Researcher: The starting design is a nanobody against a Planococcus protein containing an RNA polymerase sigma-70 region 2 domain.

Target: MTTDGQLLERLKFRDRTALESIYDEYYLLLWKACYRKFNDQAECERVLTEVFRQLWECPQQFSGDRRLVFYLIECTNNTMARLKRETQCQ

Starting binder: QWQLVESGGGLVQAGGSLRLSCTASGFTFSFALMGWYRQTAGNEREWVAFITRKGKTLYADSVKGRFTISRDNAKNTVYLQMNSLKPEDTAVYYCAAKILLGPGRSWGQGTPVTVSS

Computed backbone of the complex, before any changes:
């Protein structure tokens, strides 16, 4: 099925309803994954806000040979690591 | 600008039930996520339950099996059915909404729940 691919194409044309659909499908999965690692709800909120901002600003970074969920999880993991370093250095 | 108004809190004996409501007004109902948090004195707010626009749910471990979140889109309302209440559930309960592409969450003013032993 190409539903995720269709959503990513719509995002490239700045369609906000495509972003809403990706939120609907994946946000709780990403929250659960983030919370199990951080165990801190405020940090998970910061992480997922940044993940979806990157998806909105650069949807092509979430396209490739793998499914959308893989790129979302990878971005979540990378963002957790980056924001944790920034918070600790402050 | 939007507003979230909670209602349904009160005093209830342990083992009892309450149903909280949260009505959204003053804006379009395009929140990506709605949910409930709670706060006890001297502690940070903790998430309780989330629900998406399509009805997917997630619960904190401390309330699984006892609390049920639901939504009525025609009324712009989210509910929290709280069953088998324990004194440890005593808190101010807050409705929250996550807006698309916005920072943070929008919060209601809270509705207090007291569970007596």
């Amino acid at each position: 099925m190409t539903t995720d691919g269709q959503l990513l194409e719509r995002l490239k044309f700045r369609d906000r309803t495509a972003l809403e659909s990706i939120y609907d499908e994946y946000y709780l999965l990403l929250w659960k994954a983030c919370y199990r690692k951080f165990n801190d709800q405020a940090e998970c909120e910061r992480v997922l806000t940044e993940v979806f901002r990157q998806l909105w600003e650069c949807p092509q970074q979430f396209s490739g040979d793998r499914r959308l969920v893989f790129y979302l999880i990878e971005c979540t993991n990378n963002t957790m690591a980056r924001l944790k370093r920034e918070t600790q250095c402050q | 600008q939007w507003q979230l108004v909670e209602s349904g809190g009160g005093l209830v004996q342990a083992g009892g039930s309450l149903r909280l409501s949260c009505t959204a007004s003053g804006f379009t109902f395009s929140f990506a996520l709605m949910g409930w948090y709670r706060q006890t004195a001297g502690n940070e707010r903790e998430w309780v339950a989330f629900i998406t626009r399509k009805g997917k749910t997630l619960y904190a471990d401390s309330v699984k099996g006892r609390f049920t979140i639901s939504r009525d889109n025609a009324k712009n309302t989210v509910y929290l059915q709280m069953n088998s209440l324990k004194p440890e559930d005593t808190a101010v309960y807050y409705c929250a909404a996550k807006i698309l592409l916005g920072p943070g969450r929008s919060w209601g003013q809270g509705t207090p729940v007291t569970v007596s032993s």

How does it sit?

Modeller: Every structure and binding effect here comes from computation, not measurement. Numbering runs sequentially along each chain, without an antibody scheme.

The binder lies against target helices. Its framework W47 and CDR2 residues F50, T52 and L58 cover a patch around target L28 and W31. Binder R53, K54 and K56 face the acidic E20, D24 and E25. In CDR3, L100 and L101 meet target L19, while K98 and R105 form salt bridges with target E45.

Researcher: With T52F and R105P, does the binder hold on any differently?

Modeller: Yes, it is predicted to lose much of its hold. Binder T52 originally rests against target L28, and R105 pairs with E45. The candidate has no reliable pose, and the two effects can't be separated here.

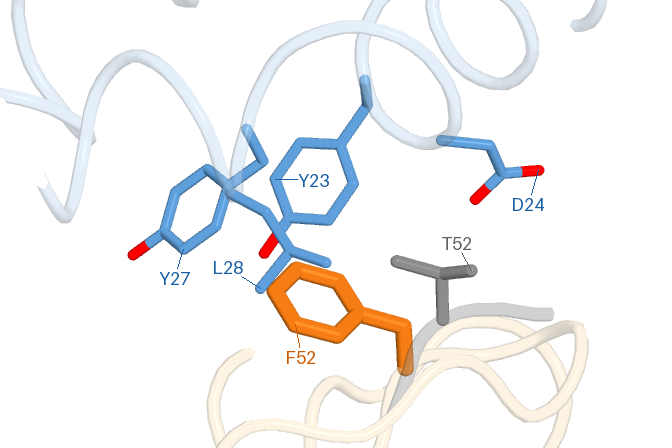
T52F near target Y23, D24, Y27 and L28, with the old side chain gray, the new one orange and the target's residues blue. Dashes in these pictures mark polar contacts in a single prediction; the text goes by what most predictions agree on, which may be fewer bonds.

Researcher: After L58W and L100T, how well does it bind?

Modeller: Far less well, by prediction. Binder L58 covers target L28, W31 and K32, and L100 touches L19, E20 and Y23. Enlarging one or shrinking the other could spoil that fit, but no dependable pose shows how.

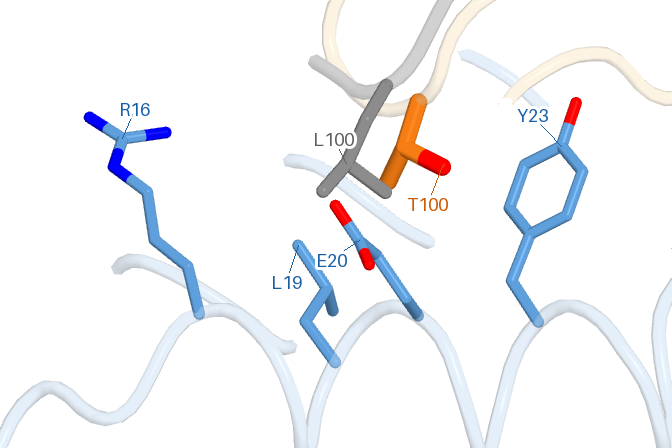
L100T near target R16, L19, E20 and Y23.

Researcher: How does T52F alone stack up against the start?

Modeller: Far behind in predicted binding, again without a settled pose. This substitution is damaging by itself, probably because an aromatic ring cannot fit where threonine meets target L28.

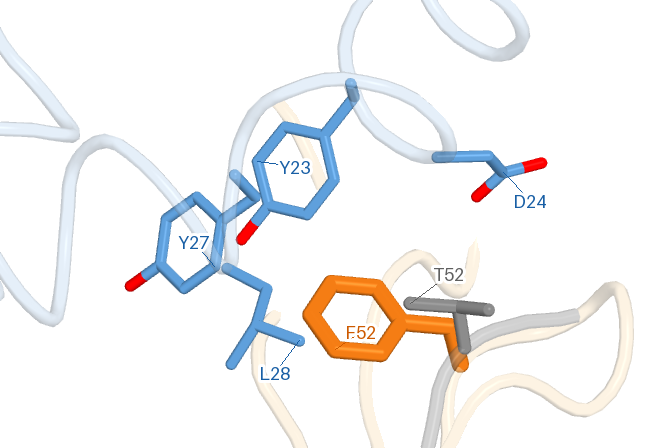
T52F beside target Y23, D24, Y27 and L28.

Researcher: Does L100I increase binding, decrease it or leave it unchanged?

Modeller: Computed binding is essentially unchanged. Isoleucine, similarly sized and hydrophobic, touches the same target L19, E20 and Y23. The start remains the current lead.

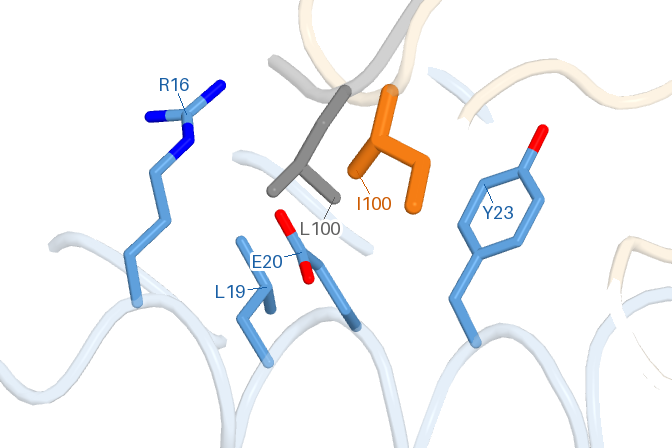
L100I beside target R16, L19, E20 and Y23.

Researcher: Is K54G better, worse or a tie?

Modeller: Better, as modelled, and it becomes the current lead. The lysine leans on target D24, whereas glycine only grazes it. Glycine's backbone freedom may help CDR2 settle against the helix.

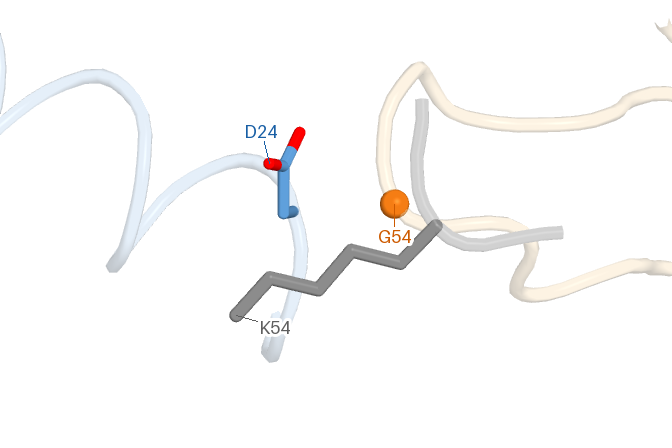
K54G next to target D24.

Researcher: Do T52H, K56Y and K98I damage the interface?

Modeller: Yes, binding is expected to suffer badly. The binder gets another ring at 52, beside target L28, and gives up the K56 charge that pairs with target E25. Its K98 makes only glancing contacts beforehand. With no trustworthy pose, the cause stays uncertain.

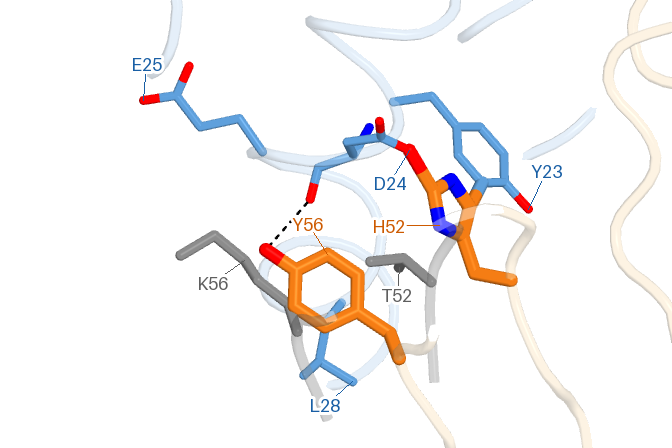
T52H and K56Y near target Y23, D24, E25 and L28.

Researcher: Do I99R and L100S change its hold?

Modeller: Not really; the prediction is about the same, so neither is kept. Binder position 99 has no lasting contact either way. Serine gives up leucine's contacts with target R16, L19, E20 and Y23, while binder L101 trades target W56 for Y23, perhaps compensating.

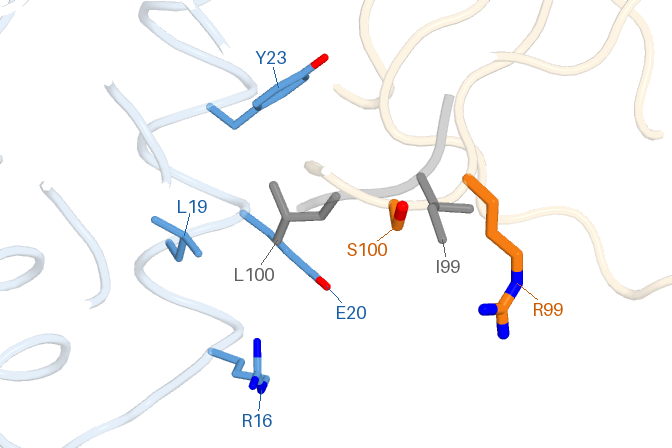
L100S and I99R with target R16, L19, E20 and Y23.

Researcher: How well does it bind after T52F, G104D and R105P?

Modeller: Much less well, the prediction suggests, and no clear pose emerges. The binder loses the R105 charge facing target E45 and adds an acid nearby, though T52F could account for the drop alone.

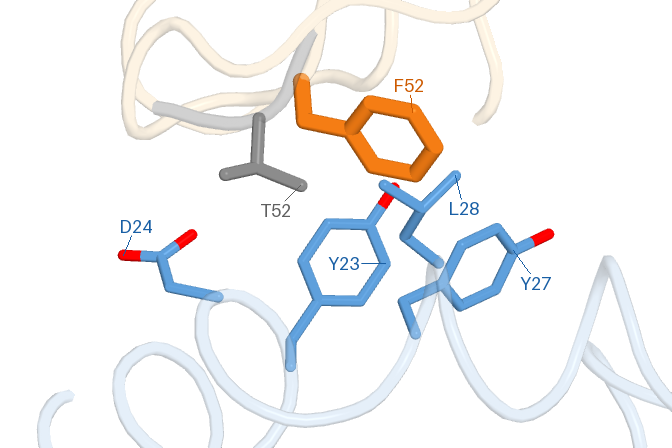
T52F with target Y23, D24, Y27 and L28.

Researcher: How does the candidate with L100S, G104T and R105P compare with the current lead?

Modeller: Ahead in computed binding, and all three carry forward. Binder S100 keeps leucine's contact with target Y23 and hydrogen-bonds to E20. P105 rests against target E45 in place of the salt bridge, and T104 has no steady partner. No single substitution can take the credit.

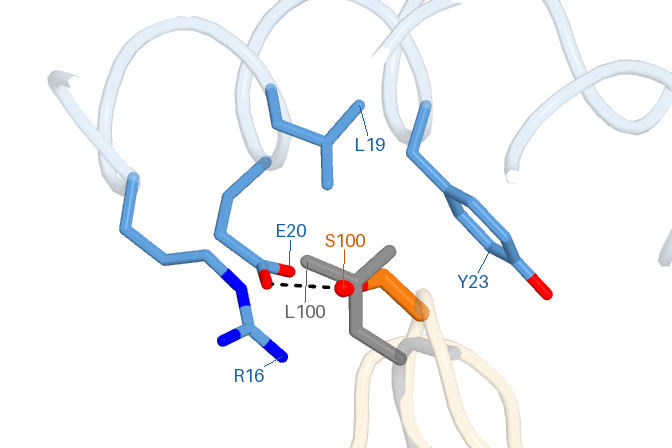
L100S beside target R16, L19, E20 and Y23.

Researcher: How would you classify the effect of I99R with T104G?

Modeller: Predicted binding increases, making this the current lead. The contacts don't explain it: neither residue at binder 104 steadily touches the target, and position 99 goes from no partner to a like charge near target R16.

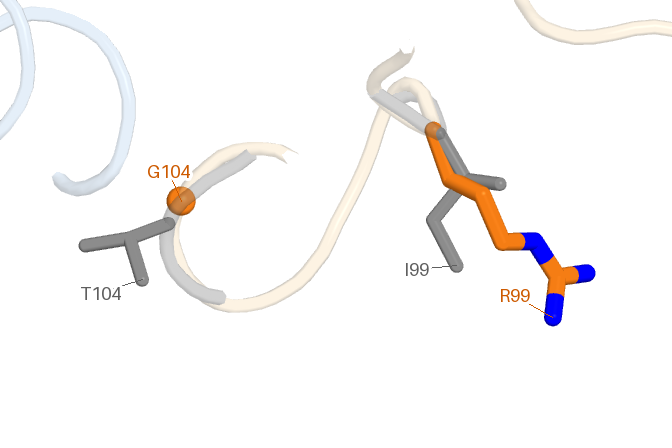
I99R and T104G, with no target residue close enough to draw.

Researcher: Better, worse or tie for K56R, R99G and S100L?

Modeller: Worse, by prediction. Binder R56 keeps the salt bridge to target E25, and G99 just brushes Y23. L100 replaces serine's hydrogen bonds to target R16 and E20 with packing. Binder T52 and R53 also lose hydrogen bonds to target D24, which may contribute.

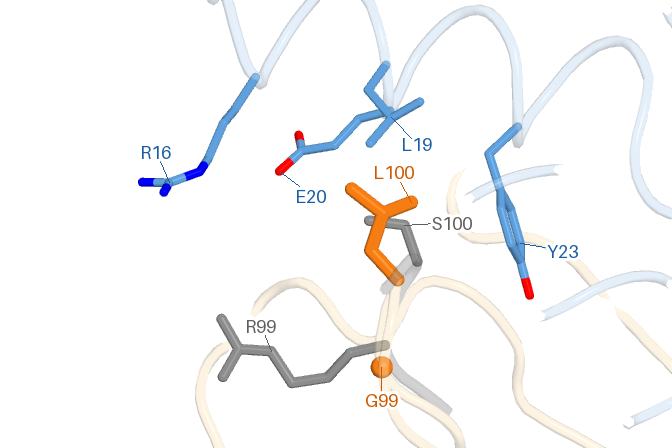
S100L and R99G near target R16, L19, E20 and Y23.

Researcher: Does R53S harm the interface?

Modeller: Yes, modelled binding suffers. Serine hydrogen-bonds to target D24 but cannot replace arginine's salt bridge with E20, suggesting that a long, positive side chain suits this acidic stretch. Binder W47 also loses contact with target Q41.

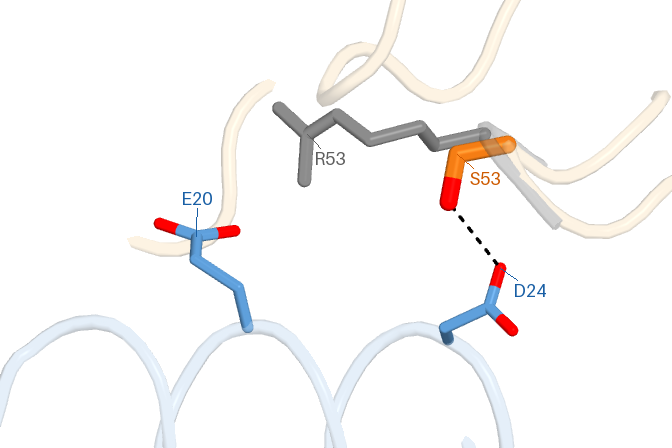
R53S beside target E20 and D24.

Researcher: With G54K and S100L, does it hold on differently?

Modeller: Yes, its predicted hold weakens. Lysine lies against target D24 without glycine's backbone hydrogen bond, and leucine drops serine's bonds to target R16 and E20. Either loss could matter.

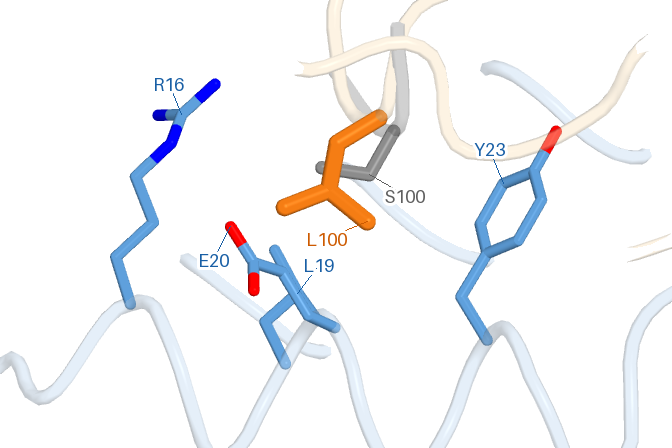
S100L beside target R16, L19, E20 and Y23.

Researcher: After F50R, how well does it bind?

Modeller: It is expected to bind far less well. Binder F50 sits against target L28 and W31. Arginine keeps L28 and gains a salt bridge with target E45, but leaves W31. The charge pair apparently cannot replace aromatic packing on this hydrophobic patch.

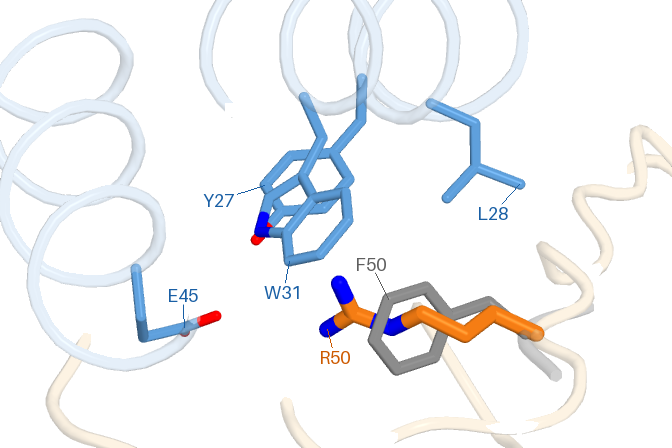
F50R among target Y27, L28, W31 and E45.

Researcher: Where does S100I stand against the current lead?

Modeller: Behind it in predicted binding. Isoleucine contacts target L19, E20, Y23 and F52, but serine's hydrogen bonds go, as do those from binder T52, R53 and G54 to target D24. In this background, polar bonding seems worth more than extra packing.

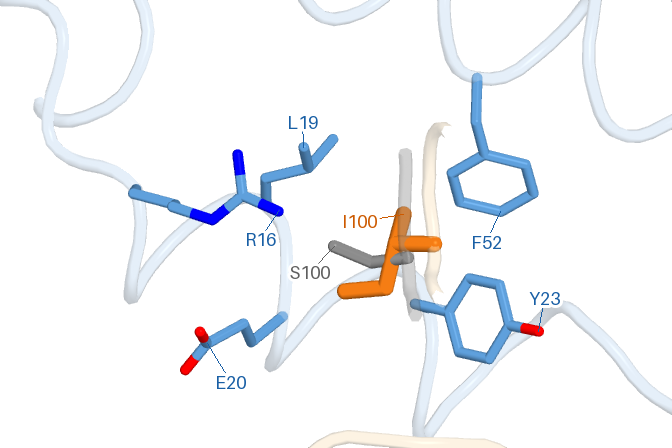
S100I among target R16, L19, E20, Y23 and F52.

Researcher: Is binding increased, decreased or unchanged by P105D?

Modeller: Decreased, as computed. Proline lightly touches target E45, and aspartate puts a negative charge beside it, so repulsion is plausible. Binder R53 also loses its salt bridge with target E20.

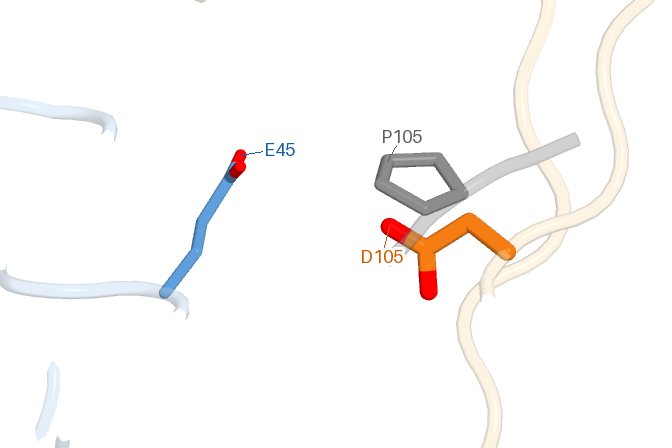
P105D next to target E45.

Researcher: How would you tag A32N, T52K and L101W together?

Modeller: Worse in the predictions, by a wide margin. Binder N32 loses alanine's contact with target Y23. K52 still reaches target D24 and L28, with a much longer side chain. W101 keeps target L19 but exchanges R16 and W56 for Y23 and F52. The framework's backbone bonds to target Q41 also disappear, so the added bulk may shift the whole binder.

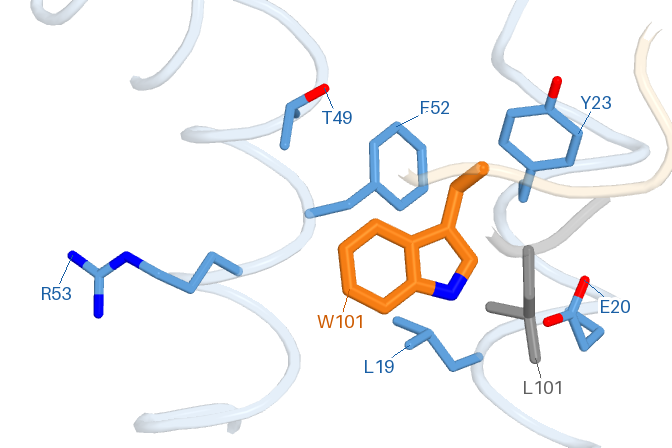
L101W, with the old binder laid onto the new pose, near target L19, E20, Y23, T49, F52 and R53.

Researcher: Which candidate ranks highest overall?

Modeller: The one carrying K54G, I99R, L100S and R105P. It is predicted to bind far better than the start, with a confidently modelled interface.

Final binder: QWQLVESGGGLVQAGGSLRLSCTASGFTFSFALMGWYRQTAGNEREWVAFITRGGKTLYADSVKGRFTISRDNAKNTVYLQMNSLKPEDTAVYYCAAKRSLGPGPSWGQGTPVTVSS

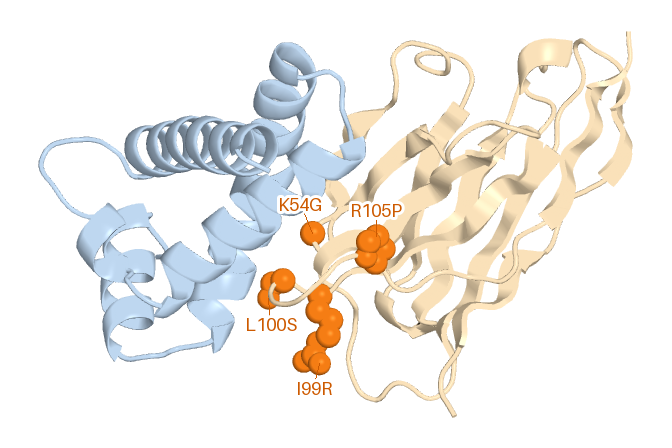
The whole final complex, with the target pale blue, the binder pale orange and side chains that differ from the start as orange spheres.

Researcher: What does this target want from a binder?

Modeller: The predictions favor hydrophobic cover around target L28 and W31, supplied by binder W47, F50 and L58, with the clearest evidence for the aromatic at 50. Along target E20, D24 and E25, they favor a small threonine at binder 52, arginine at 53 and glycine at 54, with K56 supplying another salt bridge.

In CDR3, the favored combination has serine at 100 bonding to target R16 and E20, leucine at 101 against target L19 and W56, and an uncharged proline at 105. Binder R99 belongs to that combination, though its role is unexplained.

The predictions argue against bulky side chains at binder 52, arginine in place of F50, an acid facing target E45 and, with the rest of this design in place, a large hydrophobic residue at binder 100.